# A Computed Walk Along a PilT-Domain Surface: What the Interface Asks of a Binder

The target is a bacterial PilT protein domain protein, and the sequence shown may be one domain of a longer chain. The binder is a minibinder, a small protein of 88 residues.

Target sequence: MQFPVLEFDREDARHAGDIRAALATLGTPIGPYGALIGGQARARNLTLVTRNVREFERIKNLAVETW

Starting binder sequence: MIDFDELEIGVGYRREGDKKTLALFFGNIKLPESIKNYIFKAMKKKLGDPNVKIMISSLAKEEVELTEEDIKEIIEFQVKLGKKIIKK

A model of the two together, with the target as the first chain:
């Protein structure tokens, strides 16, 4: 293996599902890849650094930094 | 043309003592294995920090065709993020 992969696992999926449902209930749905990325980052205790802050800052309990 | 303001591309990080783990996120872009390897090697070389572990997160199921210039833009963007994270 030439590089380590952060595999998308069952816990990542649980977080992604919770995020998608919560934001849809609030009337502010998130895009499908935003939920996957946010879910994995939250599940893995990662701080997410991105230019798309407005998309990700809506996710509860996710540390987001802008670039 | 990659629109970094509209895409969900970024870097996730966590600190583990003196070491940092950087996870590279590519949004809806599914990359071939050869391109992921190229990006990984480029990131290792350009960051040049043995205390940083680089991991690749690939969540997209759809393959998006990218030009060589698109790939270079992605690398430059993620290296800039990685360097800022390391300097913290």
């Amino acid at each position: 293996m030439q590089f380590p992969v952060l595999e998308f696992d069952r816990e990542d999926a649980r977080h992604a599902g919770d995020i998608r449902a919560a934001l849809a209930t609030l009337g502010t749905p998130i895009g499908p890849y935003g939920a996957l990325i946010g879910g994995q980052a939250r599940a893995r205790n990662l701080t997410l650094v991105t230019r798309n802050v407005r998309e990700f800052e809506r996710i509860k309990n996710l540390a987001v930094e802008t670039w | 043309m990659i629109d970094f303001d509209e895409l969900e591309i970024g870097v996730g990080y966590r600190r583990e003592g003196d070491k940092k783990t950087l996870a590279l996120f590519f949004g809806n872009i599914k990359l071939p294995e050869s391109i992921k390897n190229y990006i990984f090697k480029a990131m290792k070389k350009k960051l040049g920090d043995p205390n940083v572990k680089i991991m690749i997160s690939s969540l997209a199921k759809e393959e998006v065709e990218l030009t060589e210039e698109d790939i270079k833009e992605i690398i430059e963007f993620q290296v800039k993020l990685g360097k800022k994270i390391i300097k913290k």

The site on the target has four parts. A helix offers Y33, I37, Q40, A41 and R44. A strand, T47 to T50, lies next to it. The chain's beginning, M1 to L6, forms an extended edge, and its end supplies E65, T66 and W67. Much of this surface is oily, with a few charges (R44, R51, E65) around it.

The starting binder meets the target strand with its own first strand, where the backbones of V11 and Y13 bond to those of V49 and T47. Its third strand pairs in the same way with P4 and L6 through I56. Its first helix lies over F3, and its second helix reaches V49 and W67.

Structures and outcomes here are all computed: each candidate is judged from a modelled complex, not from a measurement. Each candidate is compared with the parent sequence, the best design so far, and replaces it only if it is predicted to do better.

## 1. R14Q

The first change, R14Q, replaces the arginine at position 14, on the binder's first strand, with glutamine. It is predicted to destabilize the complex, so the parent sequence stays as it is. The arginine's side chain hydrogen-bonds to the backbone of the target's R44 and rests against L46. The glutamine is modelled doing both, so the contacts do not explain the loss. Glutamine is shorter and uncharged, and either difference may matter.

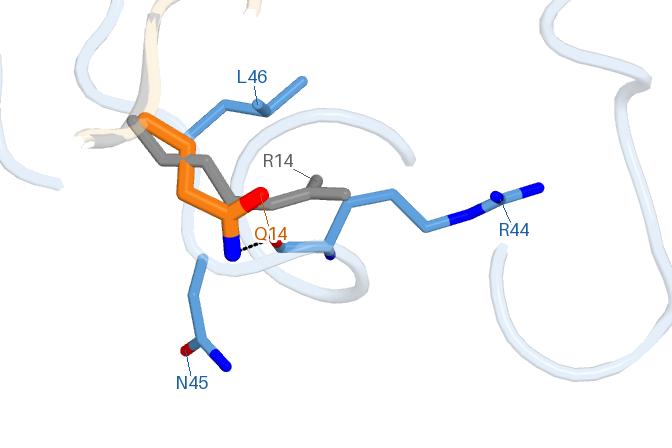
R14Q beside target residues R44, N45 and L46, with the old side chain in gray, the new one in orange and the target's residues in blue. Dashes in these pictures mark polar contacts in a single prediction; a bond that most other predictions lack is treated as absent in the text.

## 2. L59F

L59F puts a larger, aromatic side chain in a binder loop facing the target's helix. The complex is predicted to be about as stable as before, and the change is not carried forward. L59 touches F8, L36 and I37; F59 keeps all three and adds Y33 and Q40. The extra ring surface probably accounts for the wider reach, but in this parent sequence more contact brings no predicted gain.

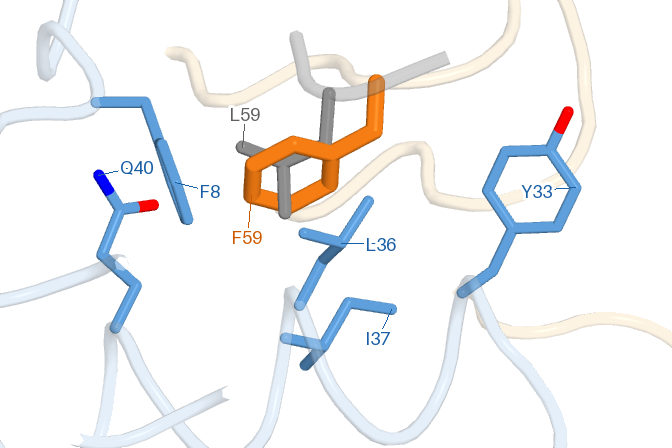
L59F beside target residues F8, Y33, L36, I37 and Q40.

## 3. G10Y, E33Y and I56E

This candidate combines three changes: G10Y on the first strand, E33Y on the first helix and I56E on the third strand. Together they are predicted to destabilize the complex strongly, and the parent sequence is kept. Y10 gains a broad set of contacts, among them I37, Q40, A41 and L48, where the glycine only grazed V49. Y33 of the binder now rests on the target's F3. E56 keeps its backbone bonds to P4 and L6, but its side chain no longer touches F3. A charged side chain is a poor match for that oily ring, which may be part of the trouble, though the three changes cannot be separated here.

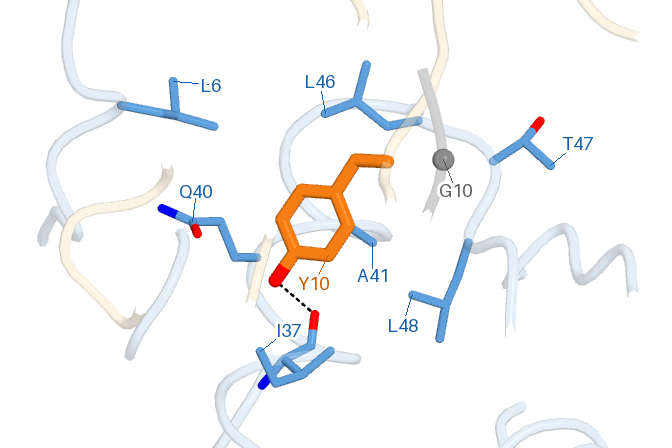
G10Y beside target residues L6, I37, Q40, A41, L46, T47 and L48, with the old binder laid onto the new pose.

## 4. V11I and N28H

Here V11I, on the first strand, comes with N28H, in a loop. The pair is predicted to leave stability nearly unchanged, so neither change is adopted. I11 keeps the backbone-to-backbone bond with V49, and H28 still lies against the target's Y33, as the asparagine did. Isoleucine is only slightly larger than valine and equally oily, which plausibly explains why the strand accepts it.

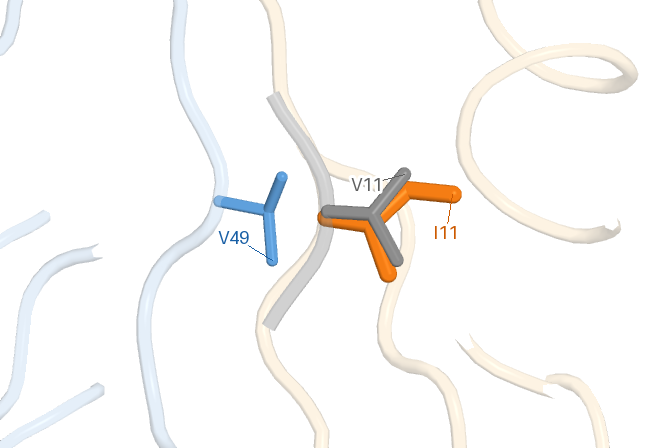
V11I beside target residue V49.

## 5. E6V, Y13F and K36A

Three changes arrive together: E6V in a loop near the binder's start, Y13F on the first strand and K36A on the first helix. The candidate is predicted to destabilize the complex, and the parent sequence stands. Y13 touches T47, V49 and E65 and also hydrogen-bonds to E65. F13 retains only the backbone bond to T47. V6 has no steady contact, though E6 had little to lose, while A36 still touches F3. Phenylalanine lacks the hydroxyl that can bond to E65, a likely contributor, but this candidate alone cannot assign the blame.

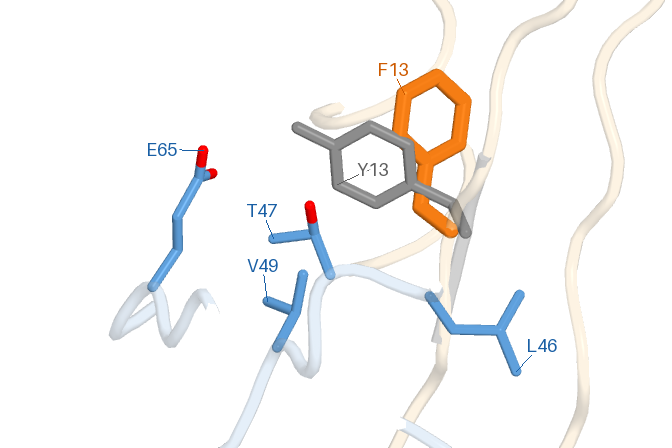
Y13F beside target residues L46, T47, V49 and E65.

## 6. L81K

L81K places a positive charge on the second helix, where leucine touches V49 and W67. It is predicted to destabilize the complex and is not kept. K81 still reaches W67 but loses V49. A charged side chain probably suits this oily patch less well than leucine does.

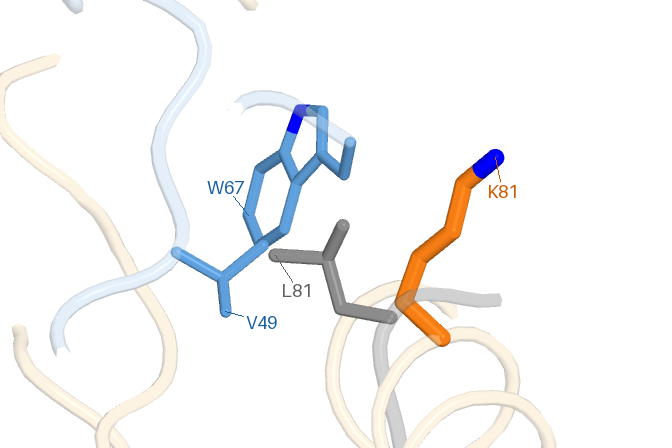
L81K beside target residues V49 and W67.

## 7. K36A

K36A, seen earlier in a group of three, is now tried alone in the same parent sequence. By itself it is predicted to stabilize the complex, and it is carried forward into a new parent sequence. The alanine still rests on F3, and E33 of the binder now touches F3 as well. In exchange, the binder's E8 loses its contact with Y33 and its bond to the backbone of G34. A small, uncharged side chain may simply suit the oily F3 better than lysine. The result also suggests that the earlier group was held back by E6V, Y13F or both.

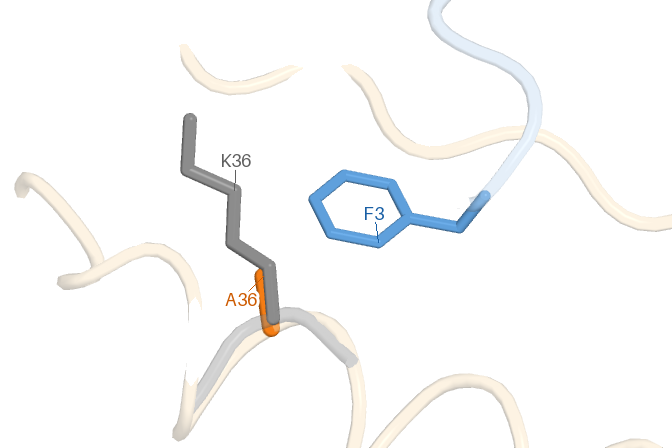
K36A beside target residue F3.

## 8. Y13Q, E33D and L81M

The next candidate joins Y13Q on the first strand, E33D on the first helix and L81M on the second. It is predicted to destabilize the complex strongly, and the parent sequence remains. Q13 keeps the backbone bond to T47 but loses the tyrosine's side-chain contacts with T47, V49 and E65. D33 now only grazes F3, whereas M81 touches the same V49 and W67 as leucine. The loss of the aromatic ring at position 13 is a reasonable suspect, but it is not isolated.

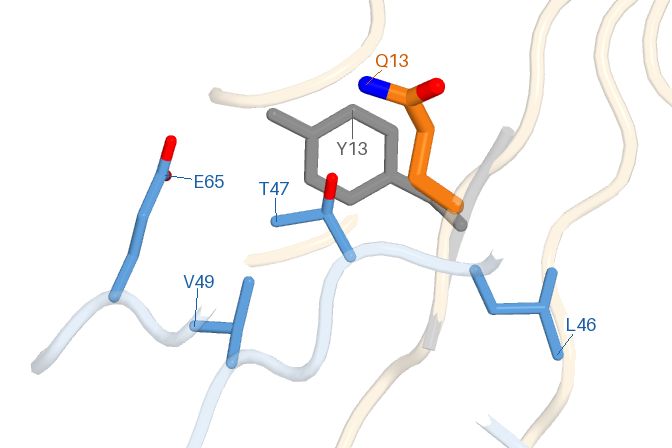
Y13Q beside target residues L46, T47, V49 and E65.

## 9. N37D

N37D exchanges a neutral side chain on the first helix for a negatively charged one of similar size. It is predicted to destabilize the complex, and asparagine stays. N37 touches M1 and F3; D37 touches Q2 and F3. That small shift explains little. One possibility is that the new charge has no opposite charge among the side chains it touches.

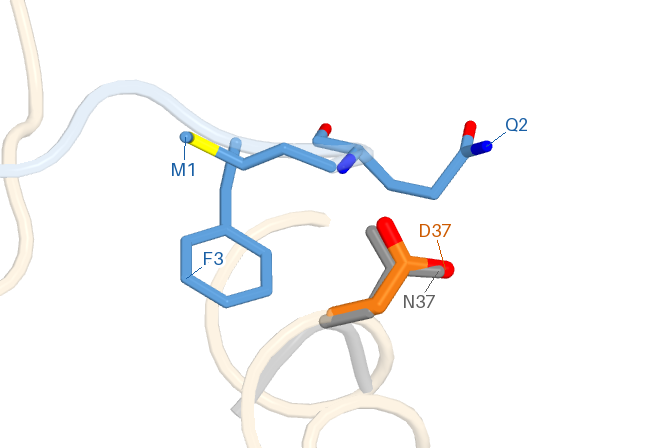
N37D beside target residues M1, Q2 and F3.

## 10. F40Y, F77L and L81I

This candidate carries F40Y on the first helix, with F77L and L81I on the second. The trio is predicted to stabilize the complex, and all three changes enter the parent sequence. Y40 touches F3 and P4 just as phenylalanine did. L77 keeps W67 but gives up R51, and I81 holds both V49 and W67. The contacts do not account for the gain or show which change supplies it. What they do show is that the side chains facing V49 and W67 remain oily.

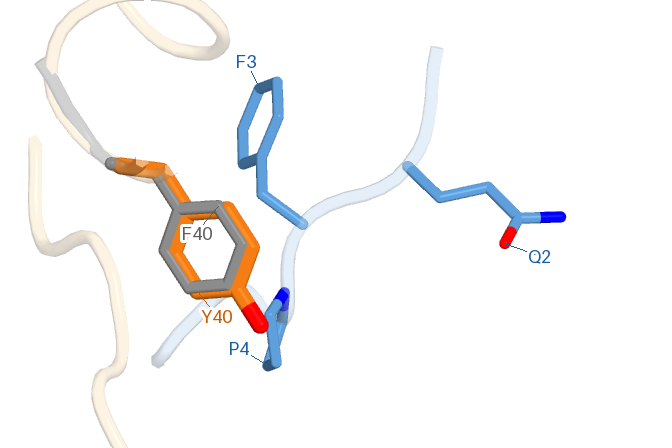
F40Y beside target residues Q2, F3 and P4.

## 11. F25M, S34K and N37D

Now F25M, on the second strand, joins S34K and N37D on the first helix. The candidate is predicted to destabilize the complex, and the parent sequence is unchanged. M25 keeps I37 and gains Q40 but loses L48. K34 reaches M1, D37 touches the same M1 and F3 as asparagine, and E33 lets go of F3. Since N37D was also unfavorable alone in an earlier parent sequence, its added charge may contribute again; the shares of the other two remain unknown.

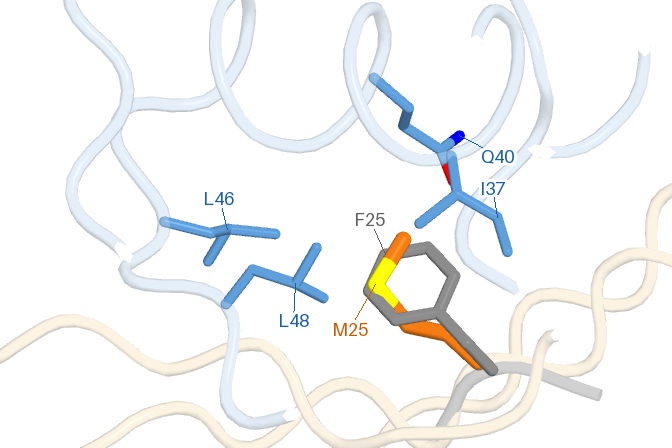
F25M beside target residues I37, Q40, L46 and L48.

## 12. M55F and L59F

L59F returns, this time with M55F on the third strand. The pair is predicted to stabilize the complex, and both changes are carried forward. F55 keeps P4 and L6 and adds V5. F59 again extends from F8, L36 and I37 to Y33 and Q40, and the binder's F25 gains Q40 and A41. Two large aromatic side chains may cover this oily surface more fully. Because L59F alone made little difference in an earlier parent sequence, the gain may come from M55F, from the pairing or from the changed background.

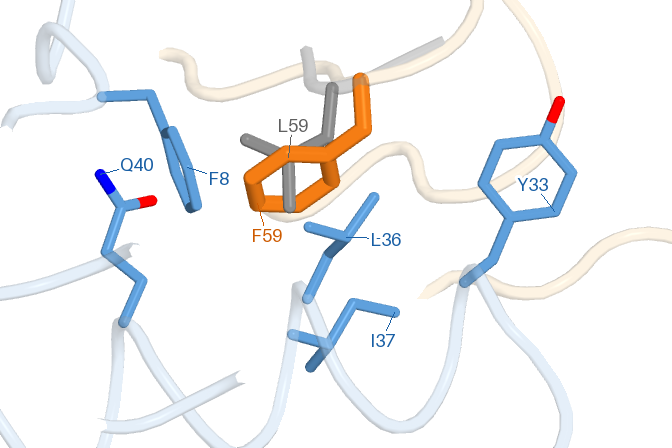
L59F beside target residues F8, Y33, L36, I37 and Q40.

## 13. V11L and R14Q

V11L and R14Q both fall on the first strand. Together they are predicted to destabilize the complex strongly, so neither is kept. L11 preserves the backbone bond to V49. Q14 loses the arginine's hydrogen bond to the backbone of R44 and only grazes R44, N45 and L46. The shorter glutamine may reach this spot less well, but the pair does not show how much each change costs.

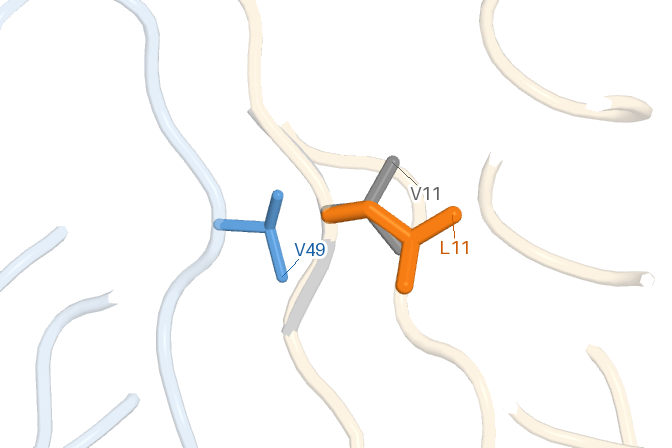
V11L beside target residue V49.

## 14. V11L

V11L is now tested alone in the same parent sequence. It is predicted to destabilize the complex, though less severely than the pair did, and valine stays. The backbone bond to V49 survives, so the listed contacts do not reveal the cause. Leucine is about the same size as the isoleucine tolerated here earlier, so side-chain shape may matter more than bulk.

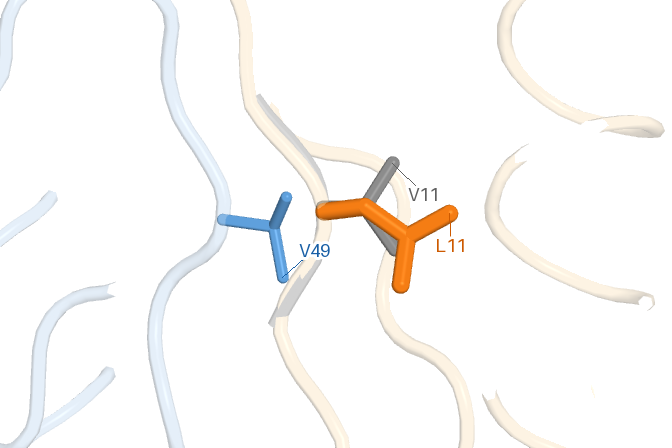
V11L beside target residue V49.

## 15. G12Y, N28F and N37T

This candidate brings G12Y on the first strand, N28F in a loop and N37T on the first helix. It is predicted to destabilize the complex strongly, and the parent sequence holds. Y12 gains many contacts, including L6, I37, Q40 and L48, and its side chain bonds to the backbone of I37. Meanwhile F25 loses Q40 and A41, and T37 lacks the asparagine's hydrogen bond to Q2. F28 still touches Y33. A bulky ring in place of glycine may crowd its neighbors, but the three effects are not separated.

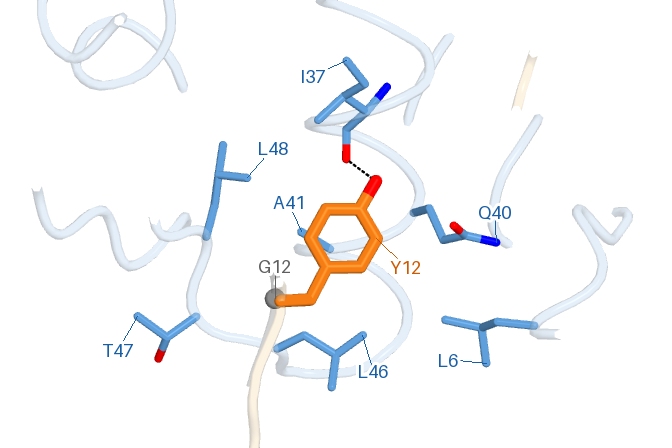
G12Y beside target residues L6, I37, Q40, A41, L46, T47 and L48.

## 16. G10A, V11L and R14Q

Three neighboring changes on the first strand come together: G10A, V11L and R14Q. The candidate is predicted to destabilize the complex, and none of them is adopted. A10 gains contact with L48, and L11 keeps its backbone bond to V49. Q14 now bonds through its side chain to the backbone of N45 rather than R44. The replacement bond does not rescue the candidate, perhaps because V11L carries its own predicted cost.

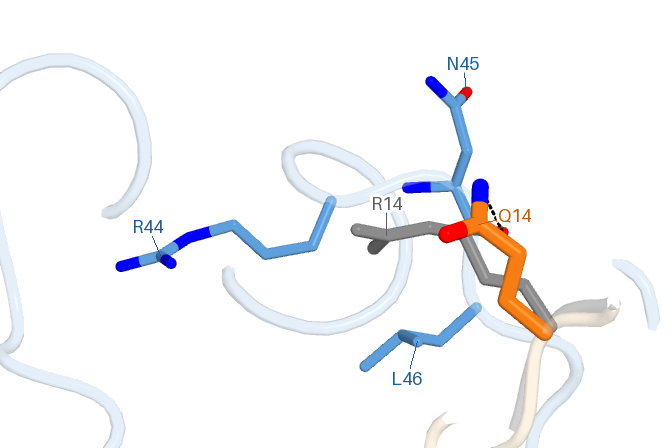
R14Q beside target residues R44, N45 and L46.

## The final design

The best design is the parent sequence formed at candidate 12. It carries K36A, F40Y, M55F, L59F, F77L and L81I, and its complex is predicted to be far more stable than the starting one.

Final binder sequence: MIDFDELEIGVGYRREGDKKTLALFFGNIKLPESIANYIYKAMKKKLGDPNVKIFISSFAKEEVELTEEDIKEIIELQVKIGKKIIKK

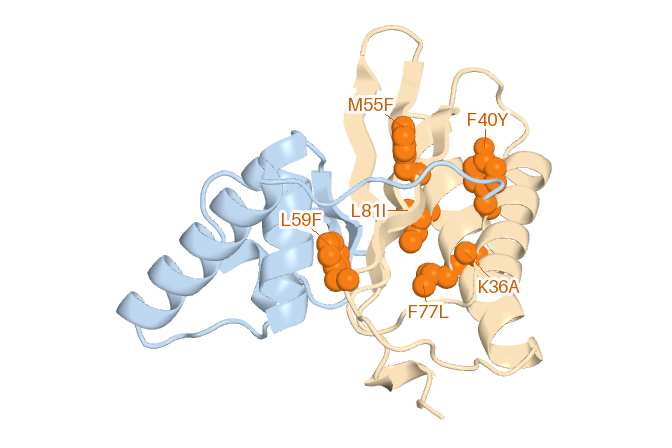
The whole final complex, with the target in pale blue, the binder in pale orange and the side chains that differ from the start shown as orange spheres.

## What this target wants from a binder

The predictions favor a first strand that stays close to its original form. At position 11, valine serves well and isoleucine seems tolerated, while leucine is unfavorable even alone. At 13, tyrosine combines ring contacts with a hydrogen bond to E65; both replacements appeared in losing groups, so its importance is likely but not isolated. Arginine at 14 is favored over glutamine, which did worse alone and in both combinations. Large aromatic residues at glycines 10 and 12 gained contacts yet appeared only in strongly unfavorable groups, so they are best avoided until tested singly.

Around F3, the predictions favor a small, uncharged alanine at 36 and a neutral asparagine at 37, where aspartate is unfavorable. Tyrosine at 40 belongs to a winning trio, without proof of its own share. Isoleucine at 56 is a sensible choice to keep, since glutamate lost the contact with F3 in a failed group.

Along the target's P4 to L6 edge and its helix, phenylalanine at both 55 and 59 is favored as a pair. Facing V49 and W67, position 81 wants an oily side chain such as leucine or isoleucine, not lysine.

The broader lesson is that added contacts do not guarantee a better prediction. Here the favored pattern is oily or aromatic cover over the oily patches, polar groups where they have partners, and no unpaired charge or sudden bulk in between.